Client: This site on a DUF7079 domain-containing protein from Xanthomonadales is mostly loop, mixing acidic side chains, hydrophobic groups and exposed backbone. How does a small helical binder satisfy all three?

The target is: MTETARERVWMALSELYLDTETDGFIAPCARVLAQSPFSRDELAQIWLDEVHPVLSYNLLAPAGVWDGFDRDWLCAEIRRQPRGWRARLQPAWWLRRADMRRRWSQLDAIIADLRSPAASD

The starting minibinder is: MEREVDEALRAADDFLRRSLSPEKYERFRRARPKMRDHIREALSTPGGPEAFHEAMRISAPQNSNPGVLARLADRMKPLLAELQRRRRR

Co-folded model of the target and the binder:
Amino acid sequence: MTETARERVWMALSELYLDTETDGFIAPCARVLAQSPFSRDELAQIWLDEVHPVLSYNLLAPAGVWDGFDRDWLCAEIRRQPRGWRARLQPAWWLRRADMRRRWSQLDAIIADLRSPAASD
Amino acid sequence: MEREVDEALRAADDFLRRSLSPEKYERFRRARPKMRDHIREALSTPGGPEAFHEAMRISAPQNSNPGVLARLADRMKPLLAELQRRRRR
């Protein structure tokens, strides 16, 4: 099955939820997101509403996934998620939101820099 | 305490070095400090070895290497239980 642009974004964001040190994954993640066809606002929404509710509990697991999330499992699980404001009804949506905002600020700044006309020159 | 944690971590490390590709083993090496913390918690808590095993069983099918992680879980359960008993002596 051909991987869609949205699936590439999901997989890149998933690396930030691994049960390991993930600071080194921020720049590679931002590069994938910057190459996607999505606006920065769309990328924030994909992360907050589609990826975070599926994976946020891995951040608290007593033995979480550290090797990498399986693509077929992750994509199927994200597709089962509630859409729109109903995503907020999931307790997982609310988990670790301050940390998520901090990391989003880091990613967003890098994406904006990579997409700027000066960088493309 | 740290001696038992080191013994358990070494066993996991040895198994994974033999069982994973070099690229995947490098991912474990980066995760090793957190695995150490999880092992310490498991050895420090009544029922901890069982909870560690259950968490690994739940997460294994979410992994890109589910078979390896399931086998690691099964290897670690009796070891952690034995090390926890030794600590109480």

Consultant: We can compare each design with its parent, the best so far. All structures and binding effects here are predicted, not measured.

Client: The first design changes the binder's arginine 27 to lysine, histidine 38 to aspartate and alanine 55 to isoleucine. Arg27 salt-bridges target Glu15 and contacts Asp67, His38 hydrogen-bonds to target Asp19 and Pro62, and Ala55 touches target Pro62 and Ala63. Is predicted binding diminished?

Consultant: Yes, greatly, and no reliable complex emerges. Aspartate may repel target Asp19, but three simultaneous substitutions obscure the cause.

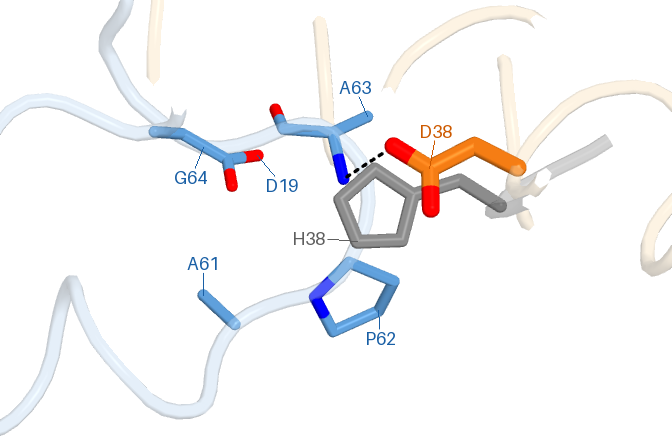
Histidine 38 to aspartate near target Asp19 and Pro62, with the old side chain gray, the new orange and target residues blue. Only one of the repeated predictions is pictured each time, with dashes for its possible hydrogen bonds; some don't hold up in repeat predictions, and the text doesn't count them.

Client: Binder Phe28 rests against target Trp66. Is phenylalanine 28 to glutamine beneficial?

Consultant: No, it is predicted to be very detrimental, leaving the binder's placement uncertain. A polar amide probably covers tryptophan less well than an aromatic ring.

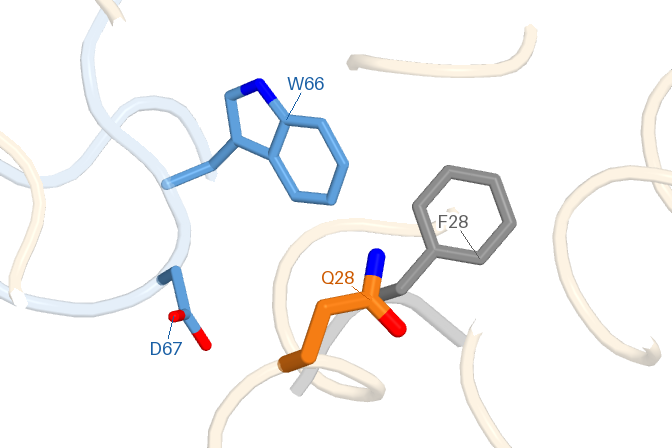
Phenylalanine 28 to glutamine beside target Trp66 and Asp67.

Client: Take phenylalanine 28 to tyrosine, at target Trp66, with alanine 55 to leucine, at target Pro62 and Ala63. Does binding improve on the parent?

Consultant: No, modelled binding declines steeply, without a dependable pose. Either the added hydroxyl or the larger leucine could crowd the interface.

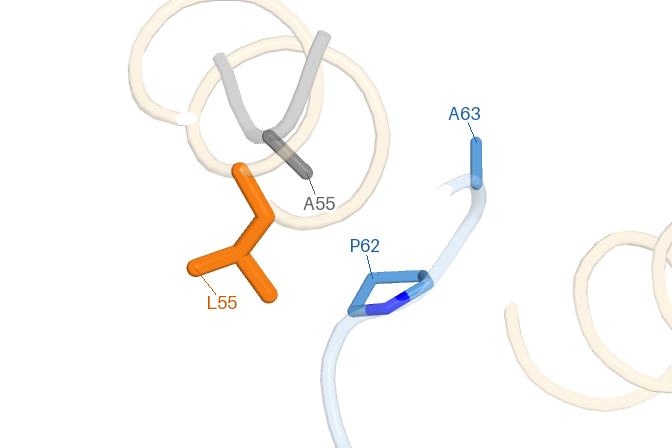
Alanine 55 to leucine beside target Pro62 and Ala63.

Client: Binder Met56 only grazes target Ala63. Can methionine 56 to tyrosine out-bind the parent?

Consultant: No, it falls far short in prediction, with no trustworthy pose. That faint contact explains little; perhaps the rigid ring fits poorly where methionine can bend.

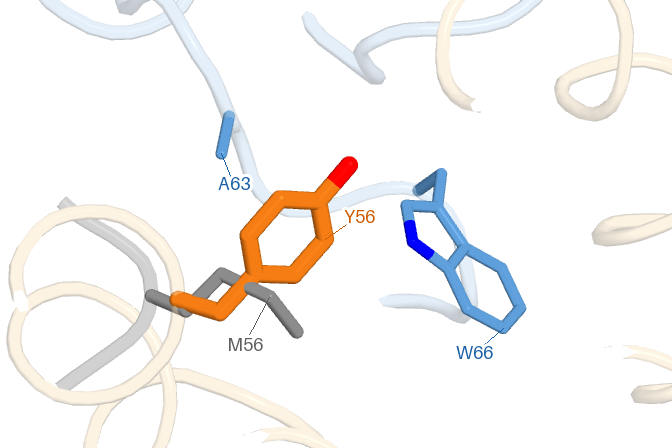
Methionine 56 to tyrosine near target Ala63 and Trp66.

Client: Next are histidine 38 to alanine and serine 64 to tyrosine. His38 touches target Asp19, Pro62 and Ala63; Ser64 hydrogen-bonds to target Asp67 and Gly68. Help or harm?

Consultant: Severe predicted harm, with the complex unresolved. Alanine cannot make histidine's side-chain hydrogen bonds, and tyrosine may overfill the loop; either could suffice.

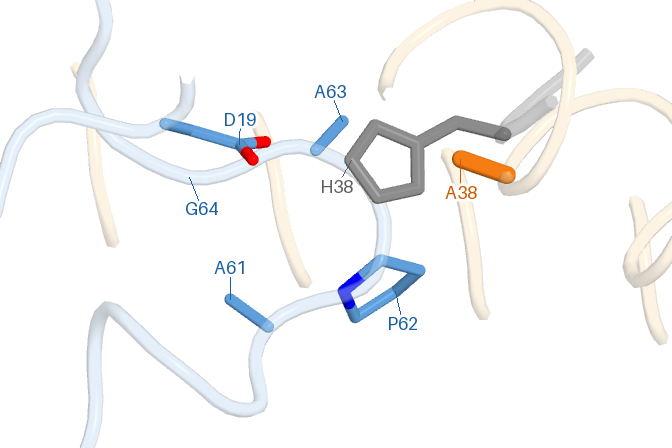
Histidine 38 to alanine near target Asp19, Pro62 and Ala63.

Client: Now lysine 24 to arginine and glutamine 62 to leucine. Lys24 salt-bridges target Asp67 and bonds to its backbone; Gln62 bonds backbone-to-backbone with target Asp70 and touches Trp73. Up, down or flat?

Consultant: Up, by prediction, so both carry forward. Those bonds and the Trp73 contact persist. Binder Ser59 gains contact with target Gly64 and binder Ser64 adds a bond to Gly68, while binder Leu20 eases off Trp66. Leucine may suit the tryptophan surface, but neither substitution is isolated.

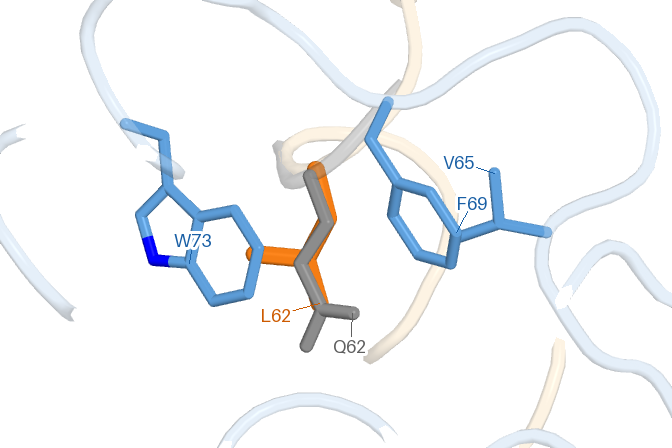
Glutamine 62 to leucine near target Val65, Phe69 and Trp73.

Client: Consider leucine 20 to phenylalanine, arginine 24 to lysine and alanine 55 to aspartate. Leu20 skims target Trp66, Arg24 pairs with target Asp67, and Ala55 meets target Pro62 and Ala63. Is binding diminished?

Consultant: Yes, the predicted loss is large and the pose unreliable. Burying aspartate against nonpolar residues is one plausible cost, and phenylalanine's bulk another.

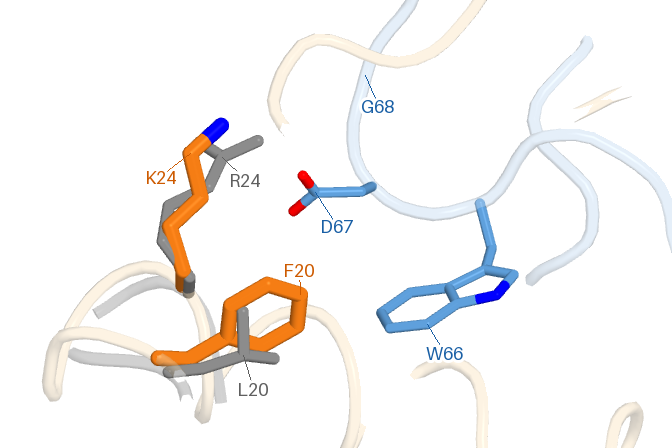
Arginine 24 to lysine and leucine 20 to phenylalanine near target Trp66 and Asp67.

Client: Binder Asn63, in a loop, leans on target Val65. Is asparagine 63 to serine beneficial?

Consultant: Yes, in the model, and this becomes the parent. Serine keeps that contact and binder Asn65 gains a backbone hydrogen bond to target Asp67, although binder Arg24 loses its salt bridge. A smaller side chain may let the loops settle together.

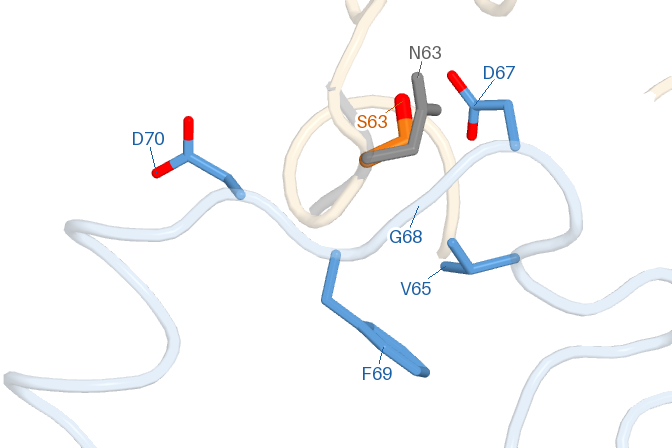
Asparagine 63 to serine near target Val65 and Asp67.

Client: Binder Ala31 touches target Thr20 and Trp66, its backbone bonding to Thr20. Does alanine 31 to leucine improve binding?

Consultant: No, computed binding declines sharply, and no credible pose remains. There is probably room for little more than a methyl group.

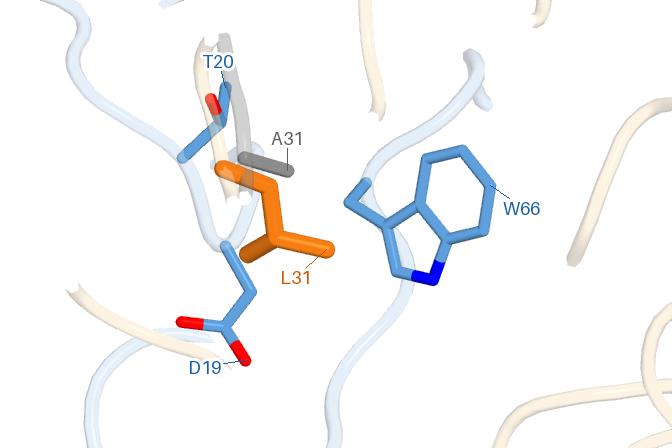
Alanine 31 to leucine near target Asp19, Thr20 and Trp66.

Client: Take lysine 34 to leucine, methionine 56 to lysine and asparagine 65 to methionine. Lys34 salt-bridges target Asp19 and touches Thr20, Met56 brushes target Ala63, and Asn65 hydrogen-bonds to target Asp67. Can this out-bind the parent?

Consultant: No, it is predicted to fall far short, with no convincing complex. Two aspartates lose polar partners and a charge arrives near Ala63; any of these could contribute.

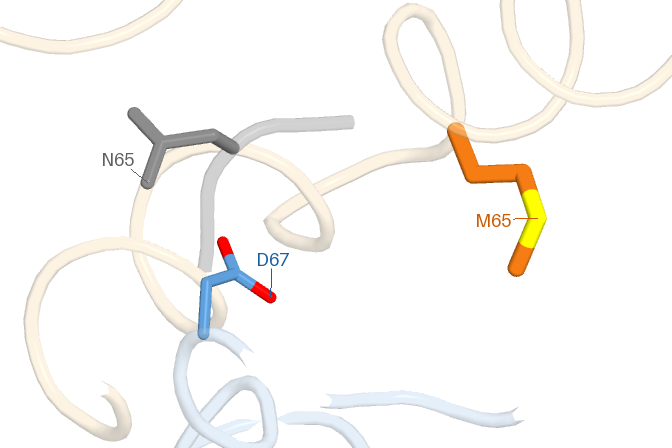
Asparagine 65 to methionine near target Asp67, with the variant overlaid on the parent's pose.

Client: What about arginine 30 to glutamate with histidine 38 to glutamate? Arg30 contacts target Thr20, Glu21 and Phe25; His38 spans target Asp19, Pro62 and Ala63. Help or harm?

Consultant: Heavy harm is predicted. Binder Glu30 keeps only the backbone bond to Thr20. Binder Glu38 still touches Pro62 but loses histidine's hydrogen bonds and sits near Asp19, suggesting repulsion. Binder Arg27 also loses its bond to target Asp67.

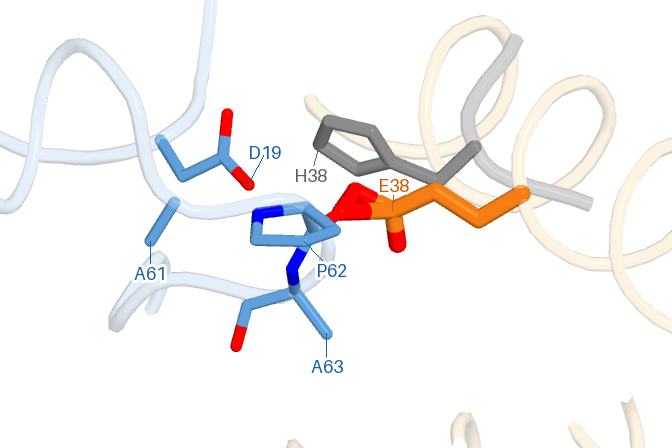
Histidine 38 to glutamate beside target Asp19 and Pro62.

Client: Binder Phe52 covers target Ala63, and binder Ser63 meets target Val65. With phenylalanine 52 to alanine and serine 63 to lysine, is binding up, down or flat?

Consultant: Far down in prediction, with placement uncertain. Lost hydrophobic cover, a long charged side chain in the loop, or both may be responsible.

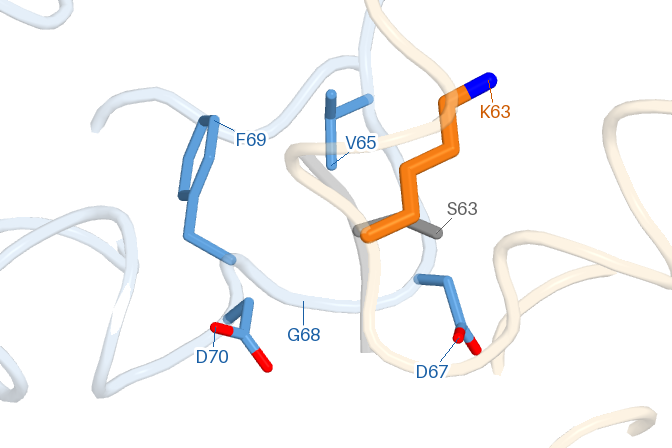
Serine 63 to lysine near target Val65, Asp67 and Asp70.

Client: Binder Arg24 bonds to target Asp67's backbone. Does arginine 24 to lysine alone diminish binding?

Consultant: No, predicted binding is about level, and the parent stays. Lysine keeps the bond, while binder Ser63 and Ser64 gain bonds to Asp67. Either base seems acceptable, so the earlier triple's loss probably came from positions 20 or 55.

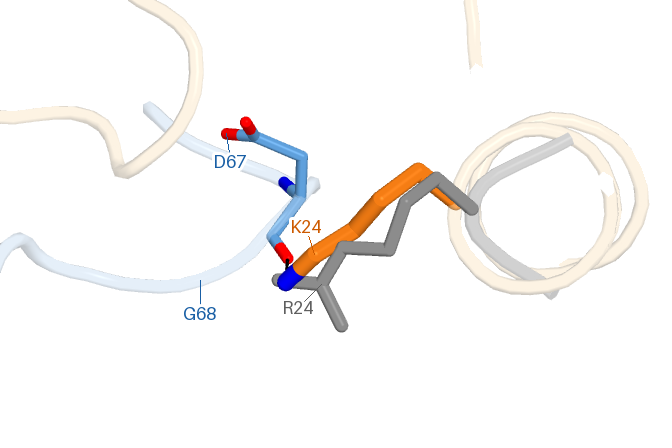
Arginine 24 to lysine near target Asp67 and Gly68.

Client: Now arginine 30 to glycine, leucine 62 to arginine and serine 64 to glutamine. Arg30 contacts target Thr20, Glu21 and Phe25; Leu62, target Asp70 and Trp73; Ser64, target Gly68. Is that beneficial?

Consultant: Yes, predicted binding improves, and all three carry forward. Binder Gly30 keeps only the Thr20 backbone bond, and Arg62 preserves leucine's contacts. Gln64 still holds target Gly68, adds bonds to Asp67 and Phe69's backbone, and nestles against Phe69. Binder Ser59 also reaches target Val65. Glutamine's reach may explain the gain, though it is not isolated.

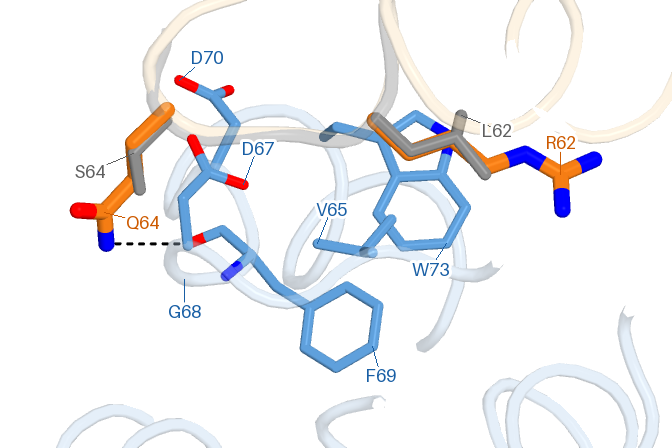
Serine 64 to glutamine and leucine 62 to arginine near target Gly68, Phe69 and Trp73.

Client: Does phenylalanine 28 to histidine, at target Trp66, with alanine 55 to valine, at target Pro62 and Ala63, improve on that parent?

Consultant: No, expected binding declines greatly. Both keep their contacts, but binder Ser59 loses target Ala63, Gly64 and Val65. Valine may push that loop away, and histidine offers Trp66 a more polar ring.

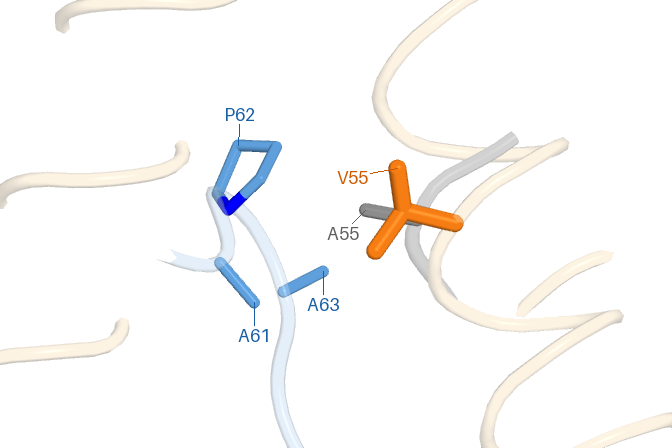
Alanine 55 to valine beside target Pro62 and Ala63.

Client: Take arginine 27 to methionine, alanine 51 to valine and alanine 55 to valine. Arg27 salt-bridges target Glu15 and touches Asp67, Ala51 grazes target Pro62, and Ala55 meets Pro62 and Ala63. Can this out-bind the parent?

Consultant: No, it falls short in prediction, though less drastically. Methionine forfeits the salt bridge, while both valines keep alanine's contacts. Binder Arg62 gains a bond to target Tyr57, but binder Met35 leaves Trp66 and Ser59 again loses Ala63 and Val65. That recurrence suggests crowding by Val55.

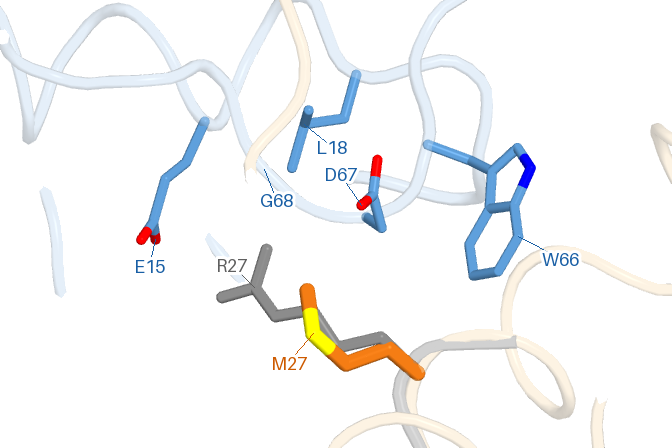
Arginine 27 to methionine near target Glu15 and Asp67.

Client: Which design is best overall?

Consultant: The one carrying Arg24, Gly30, Arg62, Ser63 and Gln64. It has a confidently modelled interface and is predicted to bind far better than the start: MEREVDEALRAADDFLRRSLSPERYERFRGARPKMRDHIREALSTPGGPEAFHEAMRISAPRSQNPGVLARLADRMKPLLAELQRRRRR

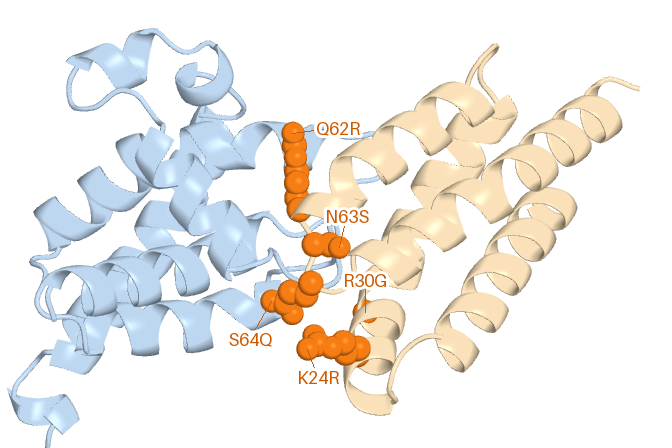
The final complex, with the target pale blue, the binder pale orange and side chains differing from the start as orange spheres.

Client: What does this target want?

Consultant: The predictions favor hydrophobic cover for target Trp66, from binder Phe28 with Leu16, Met35 and Leu69, and for target Ala63, from binder Phe52 and Met56. They favor small alanines at binder positions 31 and 55, with Arg27 facing target Glu15 and His38 bonding to target Asp19. Along the target's loop, they favor polar binder residues: compact Ser59 and Ser63, then Gln64 and Asn65 for hydrogen bonds. Binder position 24 accepts either lysine or arginine.

Avoid glutamine at binder position 28, leucine at 31 and tyrosine at 56. Acids at 38 and larger residues at 55 also look unfavorable, though that evidence comes only from combined substitutions.